# Sequence changes in a minibinder against a SnoaL-like protein

The target is a SnoaL-like protein from Ilumatobacter fluminis.

Target sequence: MGDDTTTIDAAELDARCARFFQYSAAHAWDALANLCSPDTVFAQNGHDTDLAGLLAMVDGLTSSGIEYSYSNVRRVVAPEARTVVEQHHVILRRGDGVEATPDACIVMQFDEDGAITRVEEYLDTAALAPLFA

Starting binder sequence: GRRLRAILRRVIRIAMELGGDSPRARRLIAELFEENYDELGGNEEYREVRRAPKKGHSLIIVAFIAQKFLRELDEEERRRRRR

Modelled complex:
Amino acid sequence: MGDDTTTIDAAELDARCARFFQYSAAHAWDALANLCSPDTVFAQNGHDTDLAGLLAMVDGLTSSGIEYSYSNVRRVVAPEARTVVEQHHVILRRGDGVEATPDACIVMQFDEDGAITRVEEYLDTAALAPLFA
Amino acid sequence: GRRLRAILRRVIRIAMELGGDSPRARRLIAELFEENYDELGGNEEYREVRRAPKKGHSLIIVAFIAQKFLRELDEEERRRRRR
Repeated sequence: MGDDTTTIDAAELDARCARFFQYSAAHAWDALANLCSPDTVFAQNGHDTDLAGLLAMVDGLTSSGIEYSYSNVRRVVAPEARTVVEQHHVILRRGDGVEATPDACIVMQFDEDGAITRVEEYLDTAALAPLFA
Repeated sequence: GRRLRAILRRVIRIAMELGGDSPRARRLIAELFEENYDELGGNEEYREVRRAPKKGHSLIIVAFIAQKFLRELDEEERRRRRR
């Protein structure tokens, strides 16, 4: 049986997921990209995009004066599936004091070398409405 | 200016207020872009917002791209008022 090839333990997958969001919050996009395979899919509410699409959204936020961070982080790791599920709040705050705090659930998948291959985000779109007023 | 702002505001309204990312919301945005192609389609700067739904981007991304352009229009208008 080839199952002795489980090469990435749960603690390492957990740490890589944590680093991804640390880099995102710090806008460390080169470091974030280095965690990912070249073909990484970024999905949002069932719609596939790529790193450029993620950066377009971040550009929209920063152009609108919106800062974001993550809180209430919880993770479940399934190492035999090379998958981490992270739940968190995204705290979005605009310079005039408007705030939105959608709940999000992220499914992150890794290849056998521990590179991220898919980041699949599900979040409450209605919670974002105040940011568009 | 005024017509483009109205189009962009309507994109955001559809994307964010009609139950989020649904087939109906995507169809309405596509129809809006088709109806206003001359205003949107020939301008390289707004190609990004026009093409984002066809690339499969979520309507959240589309809304933030549209908002970016609205804020750019507001800043341009503010500069013109100072001249």

All structures and outcomes here come from computational prediction, and none is a laboratory measurement.

## 1. D21N + K55L + S58D + A63Q

This mutant ranks far worse than the starting binder, which remains the working design. In the original, the binder's loop residues Asp21 and Ser58 hydrogen-bond to target His47 and Gln44, respectively. Binder Ala63, in helix 4, rests on target Phe132, while Lys55, in helix 3, has no lasting contact. The mutant cannot be placed reliably on the target, and no single replacement can be blamed.

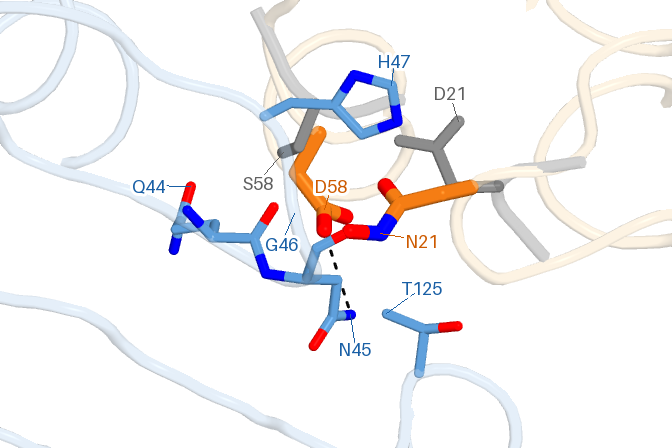
S58D and D21N near target Gln44, His47 and Thr125, with old side chains in gray, new ones in orange and target residues in blue. Throughout, dashed lines are the polar contacts of just the one model drawn; the discussion ignores those that don't recur across predictions.

## 2. D21E + I61T + F64R + I65D

The modelled interaction gets much weaker, with no dependable pose. Besides lengthening binder Asp21, this set puts polar or charged groups along a hydrophobic face of helix 4. There Ile61 meets target Met57, Phe64 meets target Gly60, Leu61 and Phe132, and Ile65 meets target Ala56. Burying charges against such a surface is probably costly.

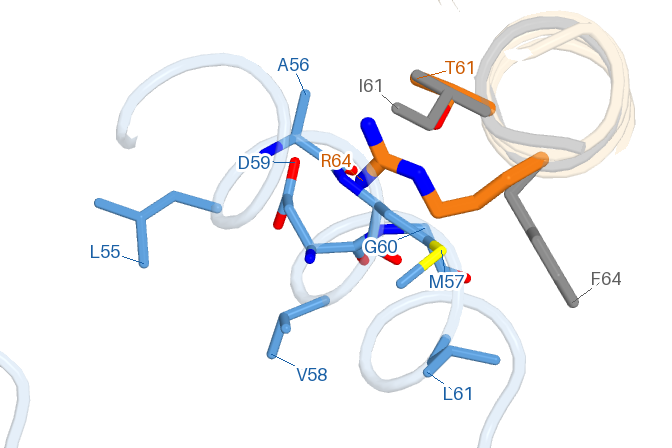
F64R and I61T overlaid on the working design's pose, beside target Ala56, Met57, Gly60 and Leu61.

## 3. S58N + I60L + F64Y + K68G

Predicted binding is far weaker, and the binder's position becomes uncertain. Along with Ser58 and Phe64, the replacements alter binder Ile60, which nestles against target Gln44, Thr125 and Leu128, and Lys68, which forms a salt bridge with target Asp59. Glycine cannot make that bridge and tends to destabilize helices, though any of the four changes could contribute.

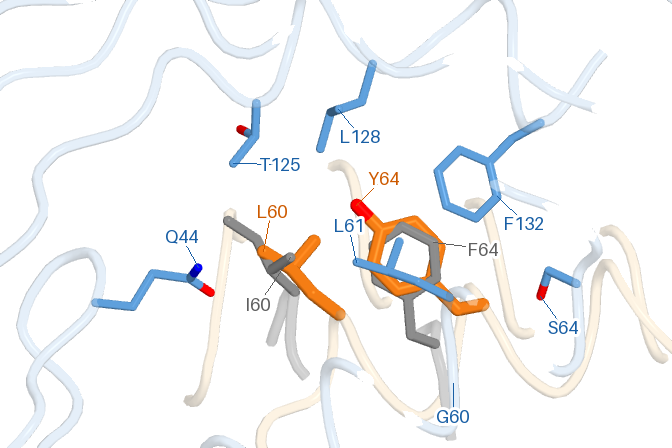
F64Y and I60L with target Gln44, Gly60, Leu61, Leu128 and Phe132.

## 4. S58H

On its own, S58H underperforms badly in silico. Binder Ser58 sits against target Gln44 and hydrogen-bonds to it, whereas the histidine mutant has no well-defined pose. Histidine can also form hydrogen bonds, so the likely issue is fit: this loop position seems to suit serine's short reach.

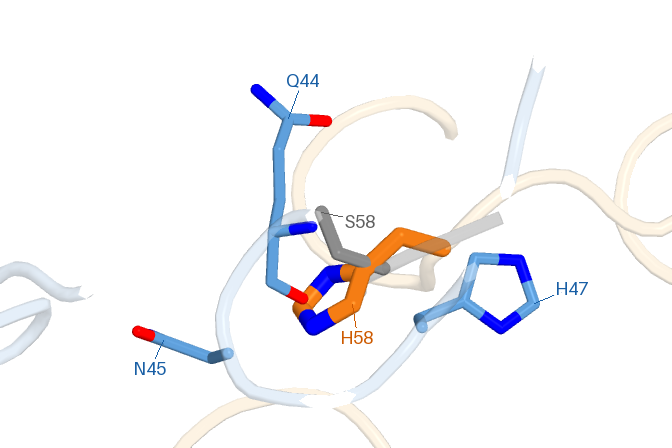
S58H beside target Gln44, Asn45 and His47.

## 5. A15P + E48R + G56Y + A63I

This combination is computed to be highly unfavorable and yields no trustworthy complex. Binder Ala15 has no stable target contact, but proline there could disrupt helix 1. Binder Glu48 only grazes target Ala56, and Gly56 brushes target His47 and Asp48. Tyrosine at 56 and isoleucine at 63, next to target Phe132, both add bulk, so crowding is another possible cause.

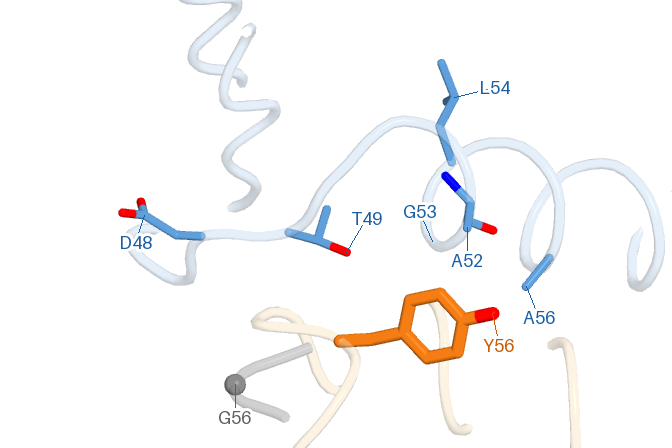
G56Y overlaid on the working design's pose, near target Asp48, Thr49, Gly53 and Ala56.

## 6. I60N

The single replacement ranks far worse, leaving no reliable pose. Binder Ile60 fits against target Gln44, Thr125 and Leu128. Asparagine is not much smaller, but its amide needs hydrogen-bond partners when shielded from water. The result suggests that this site needs nonpolar packing.

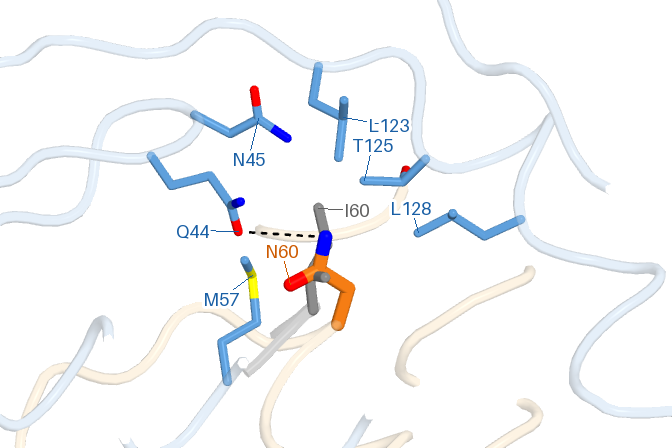
I60N among target Gln44, Met57, Leu123, Thr125 and Leu128.

## 7. I12V + A15Q + A63L + R71K

Predicted binding drops sharply, and the model cannot settle on a placement. Binder Ile12, in helix 1, and Ala63 both touch target Phe132, so shrinking one and enlarging the other may spoil the fit around that ring. Binder Arg71 hydrogen-bonds to the backbone of target Ser63 and lies against Ser64, an arrangement lysine may not reproduce.

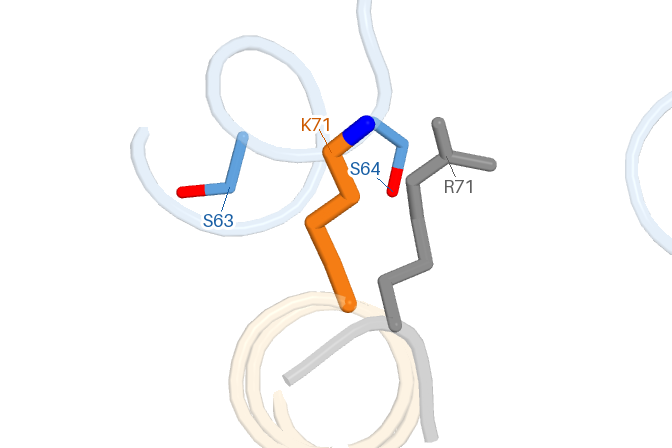
R71K beside target Ser63 and Ser64.

## 8. I12V + A15K + E48R + F64L

The mutant ranks worse, though by less than the earlier ones, and its pose is also uncertain. Binder Ile12 and Phe64 both give way to smaller hydrophobic residues, plausibly loosening their hold on target Phe132. The added positive charges at binder positions 15 and 48 replace residues with little or no target contact, and their effect cannot be separated out.

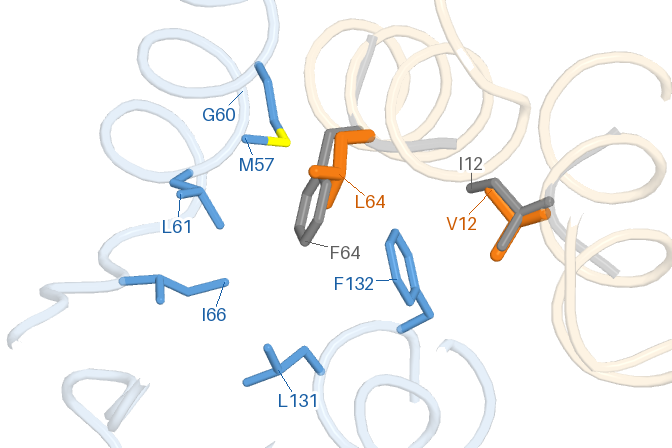
F64L and I12V overlaid on the working design's pose, with target Met57, Gly60, Leu61 and Phe132.

## 9. F64Y

With this one replacement, the modelled interaction gets far weaker. Binder Phe64 lies against target Gly60, Leu61 and Phe132. Tyrosine adds only a hydroxyl, yet the mutant has no convincing pose. The pocket probably lacks the room or a polar partner for that group, and this change alone could account for mutant 3.

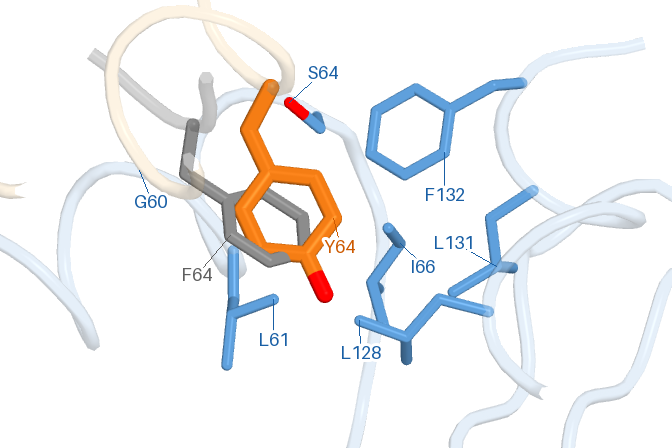
F64Y among target Gly60, Leu61, Ile66, Leu131 and Phe132.

## 10. R26A + K68Y

The pair is computed to be strongly unfavorable, with no clear binding position. Binder Arg26, in helix 2, only skims target His47, while Lys68 pairs with target Asp59 and rests on Ser63. Losing the salt bridge is the more obvious explanation, but removing the arginine may matter too.

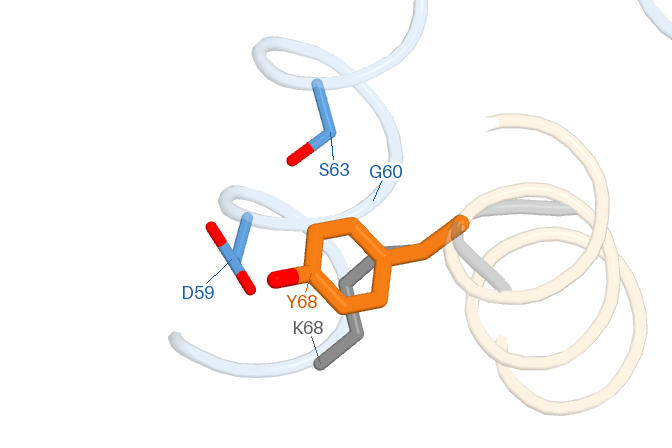
K68Y overlaid on the working design's pose, near target Asp59, Gly60 and Ser63.

## 11. H57Y

This mutant outperforms the starting binder by a wide margin in silico and becomes the working design. In the loop before helix 4, binder His57 hydrogen-bonds to target Thr49, whereas Tyr57 lies against target Gly53. Glycine has no side chain and leaves a flat patch on a helix, which a broad aromatic ring can cover. That packing appears to be worth more than the histidine's hydrogen bond.

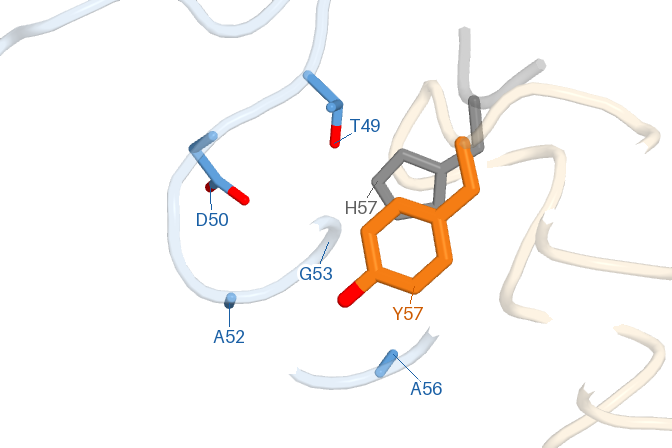
H57Y with target Thr49, Ala52, Gly53 and Ala56.

## 12. D21S + Y57F + F64M + R71K

Against the new working design, predicted binding is much weaker and no firm pose emerges. Binder Asp21 loses the carboxylate suited to target His47, Tyr57 loses its hydroxyl, and Arg71, beside target Ser64, becomes lysine. Flexible methionine also replaces the Phe64 ring that contacts target Met57, Gly60, Leu61 and Phe132. With all this changing, the value of the tyrosine hydroxyl stays unknown.

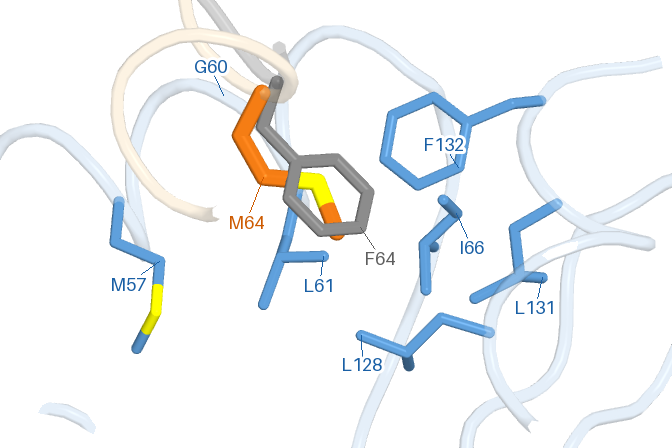
F64M among target Met57, Gly60, Leu61 and Phe132.

## 13. A63Q

A63Q ranks far worse and is not kept. Binder Gln63 still touches target Phe132, as alanine does, but contacts shift elsewhere. Binder Tyr57 gains hydrogen bonds to target Asp50 and the Gly53 backbone, and binder Ile61 reaches target Thr49. Meanwhile binder Met16 loses target Thr125 and Leu128, and binder Ile60 loses target Gln44. In this sequence, the longer side chain may nudge the binder away from packing that matters more than the new hydrogen bonds.

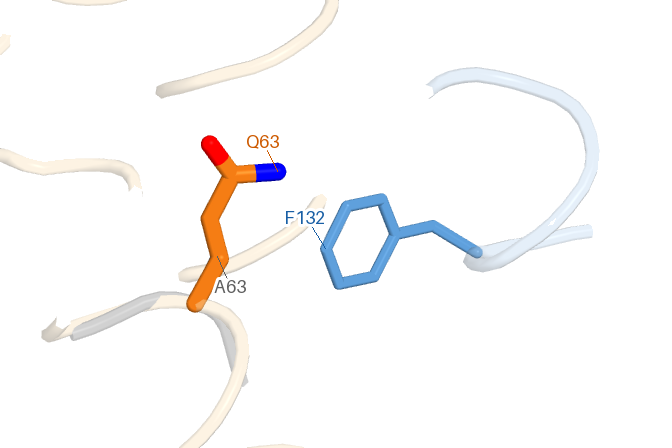
A63Q next to target Phe132.

## 14. A6L + R71V

Predicted binding is stronger, and both replacements enter the working design. Binder position 6, in helix 1, makes no persistent target contact as either alanine or leucine. Val71 rests on target Ser64 just as Arg71 does, so a long charged side chain seems unnecessary there. The contacts do not explain the gain or show which replacement supplies it.

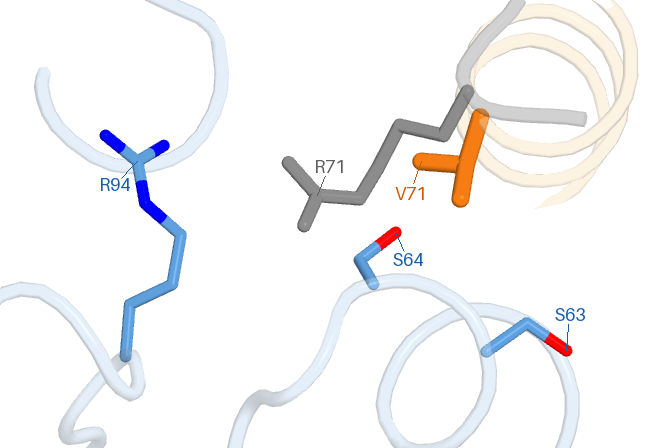
R71V near target Ser63, Ser64 and Arg94.

## 15. M16Q + I61A + A63Q + Q67L

The modelled interaction gets stronger, and all four replacements are carried forward. Binder Met16 packs against target Thr125, Leu128 and Phe132; Gln16 instead hydrogen-bonds to the Thr125 backbone and touches Ala129. Binder Ala61 keeps the contact with target Met57, and Gln63 the one with Phe132. Binder Leu67 stays against target Ser64 and Phe132 but gives up glutamine's hydrogen bond to the target Leu131 backbone.

Elsewhere, the backbone of binder Gly56 now hydrogen-bonds to target His47 and Thr49, and binder Tyr57 trades target Thr49 for Ala56. Binder Asp21 loses its hydrogen bond to target His47, and binder Ile60 leaves target Leu128. A63Q, harmful alone, is tolerated here, perhaps because the Met16 packing it disturbed has been replaced. The credit belongs to the set as a whole.

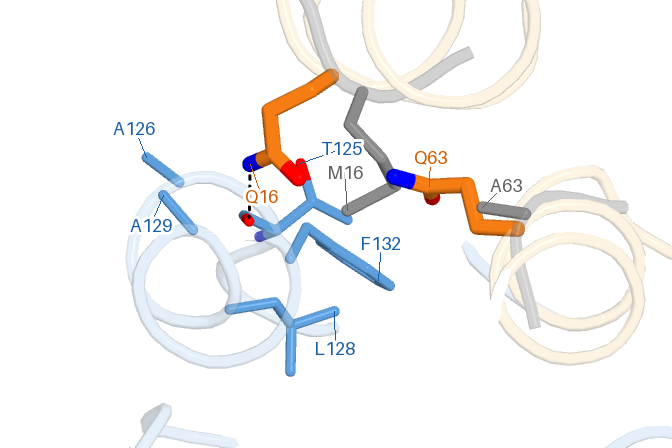
M16Q and A63Q with target Thr125, Leu128, Ala129 and Phe132.

## 16. G19S + G56S + I60V + L67I

Despite its modest chemistry, this mutant underperforms heavily in silico and lacks a reliable pose. Binder Gly19 lies at the fringe of target Thr125, and Gly56 supplies the backbone bonds to target His47 and Thr49; serine may restrict either loop's shape. Valine shortens binder Ile60 against target Met57 and Thr125, while L67I changes the branching beside target Ser64 and Phe132.

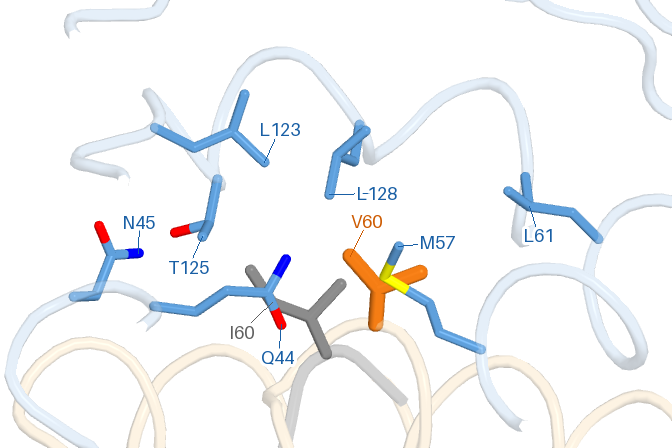
I60V overlaid on the working design's pose, among target Gln44, Met57, Thr125 and Leu128.

## 17. Q16H + I60M + A61Q + F64I

The mutant ranks far worse, and its placement is unresolved. Histidine may miss the bond that binder Gln16 makes to the target Thr125 backbone. Binder positions 60 and 61 both take longer side chains against target Met57. Isoleucine probably cannot fill the space that binder Phe64 occupies among target Gly60, Leu61, Ile66, Leu131 and Phe132.

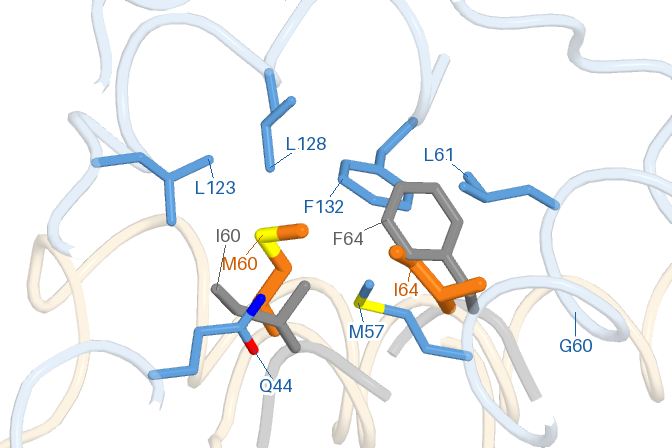
F64I and I60M with target Met57, Gly60, Leu61, Leu128 and Phe132.

## 18. Y57Q + F64Y + L67M + K68D

These replacements are computed to be very unfavorable, with no credible pose. They remove the binder's Tyr57 ring from target Ala52, Gly53 and Ala56, repeat the F64Y change that was damaging alone, and alter Leu67 beside target Phe132. Binder Asp68 would also face target Asp59 with a like charge where lysine forms a salt bridge.

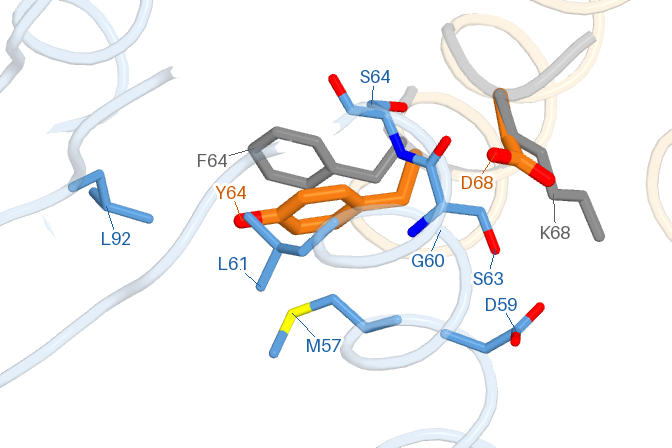
F64Y and K68D overlaid on the working design's pose, near target Asp59, Gly60, Leu61 and Ser63.

## What the target wants from a binder

The best design is mutant 15, which carries A6L + M16Q + H57Y + I61A + A63Q + Q67L + R71V. It ranks far better than the starting binder, and its interface is predicted with confidence.

Final binder sequence: GRRLRLILRRVIRIAQELGGDSPRARRLIAELFEENYDELGGNEEYREVRRAPKKGYSLIAVQFIALKFLVELDEEERRRRRR

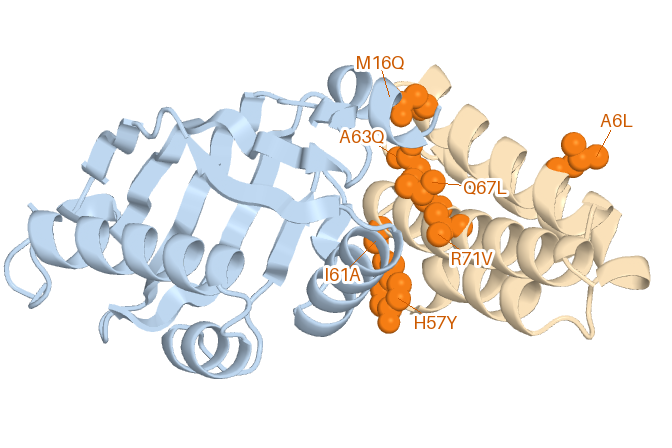
The final complex, with the target in pale blue, the binder in pale orange and side chains that differ from the start as orange spheres.

The predictions favor a hydrophobic center on helix 4, with binder Phe64 in the pocket lined by target Gly60, Leu61, Ile66, Leu131 and Phe132, and binder Ile60 against target Met57 and Thr125. Binder Ile12, Gln63 and Leu67 also surround target Phe132. Small side chains suffice at binder positions 61 and 71, facing target Met57 and Ser64.

In the preceding loop, they favor binder Tyr57 over target Ala52, Gly53 and Ala56, the clearest single gain, and small, polar Ser58 at target Gln44. The best design also has polar anchors: binder Gly56 bonds through its backbone to target His47 and Thr49, binder Arg26 to target His47, binder Gln16 to the target Thr125 backbone, and binder Lys68 to target Asp59. Changes at these anchors appear only in combinations, so their individual worth is less certain.

The clearest things to avoid on the binder, according to the predictions, are a hydroxyl on the ring at 64, a polar amide at 60 and a bulky ring at 58. Enlarging position 63 is risky unless its neighbors change too, and positive charge at 68 is probably worth keeping.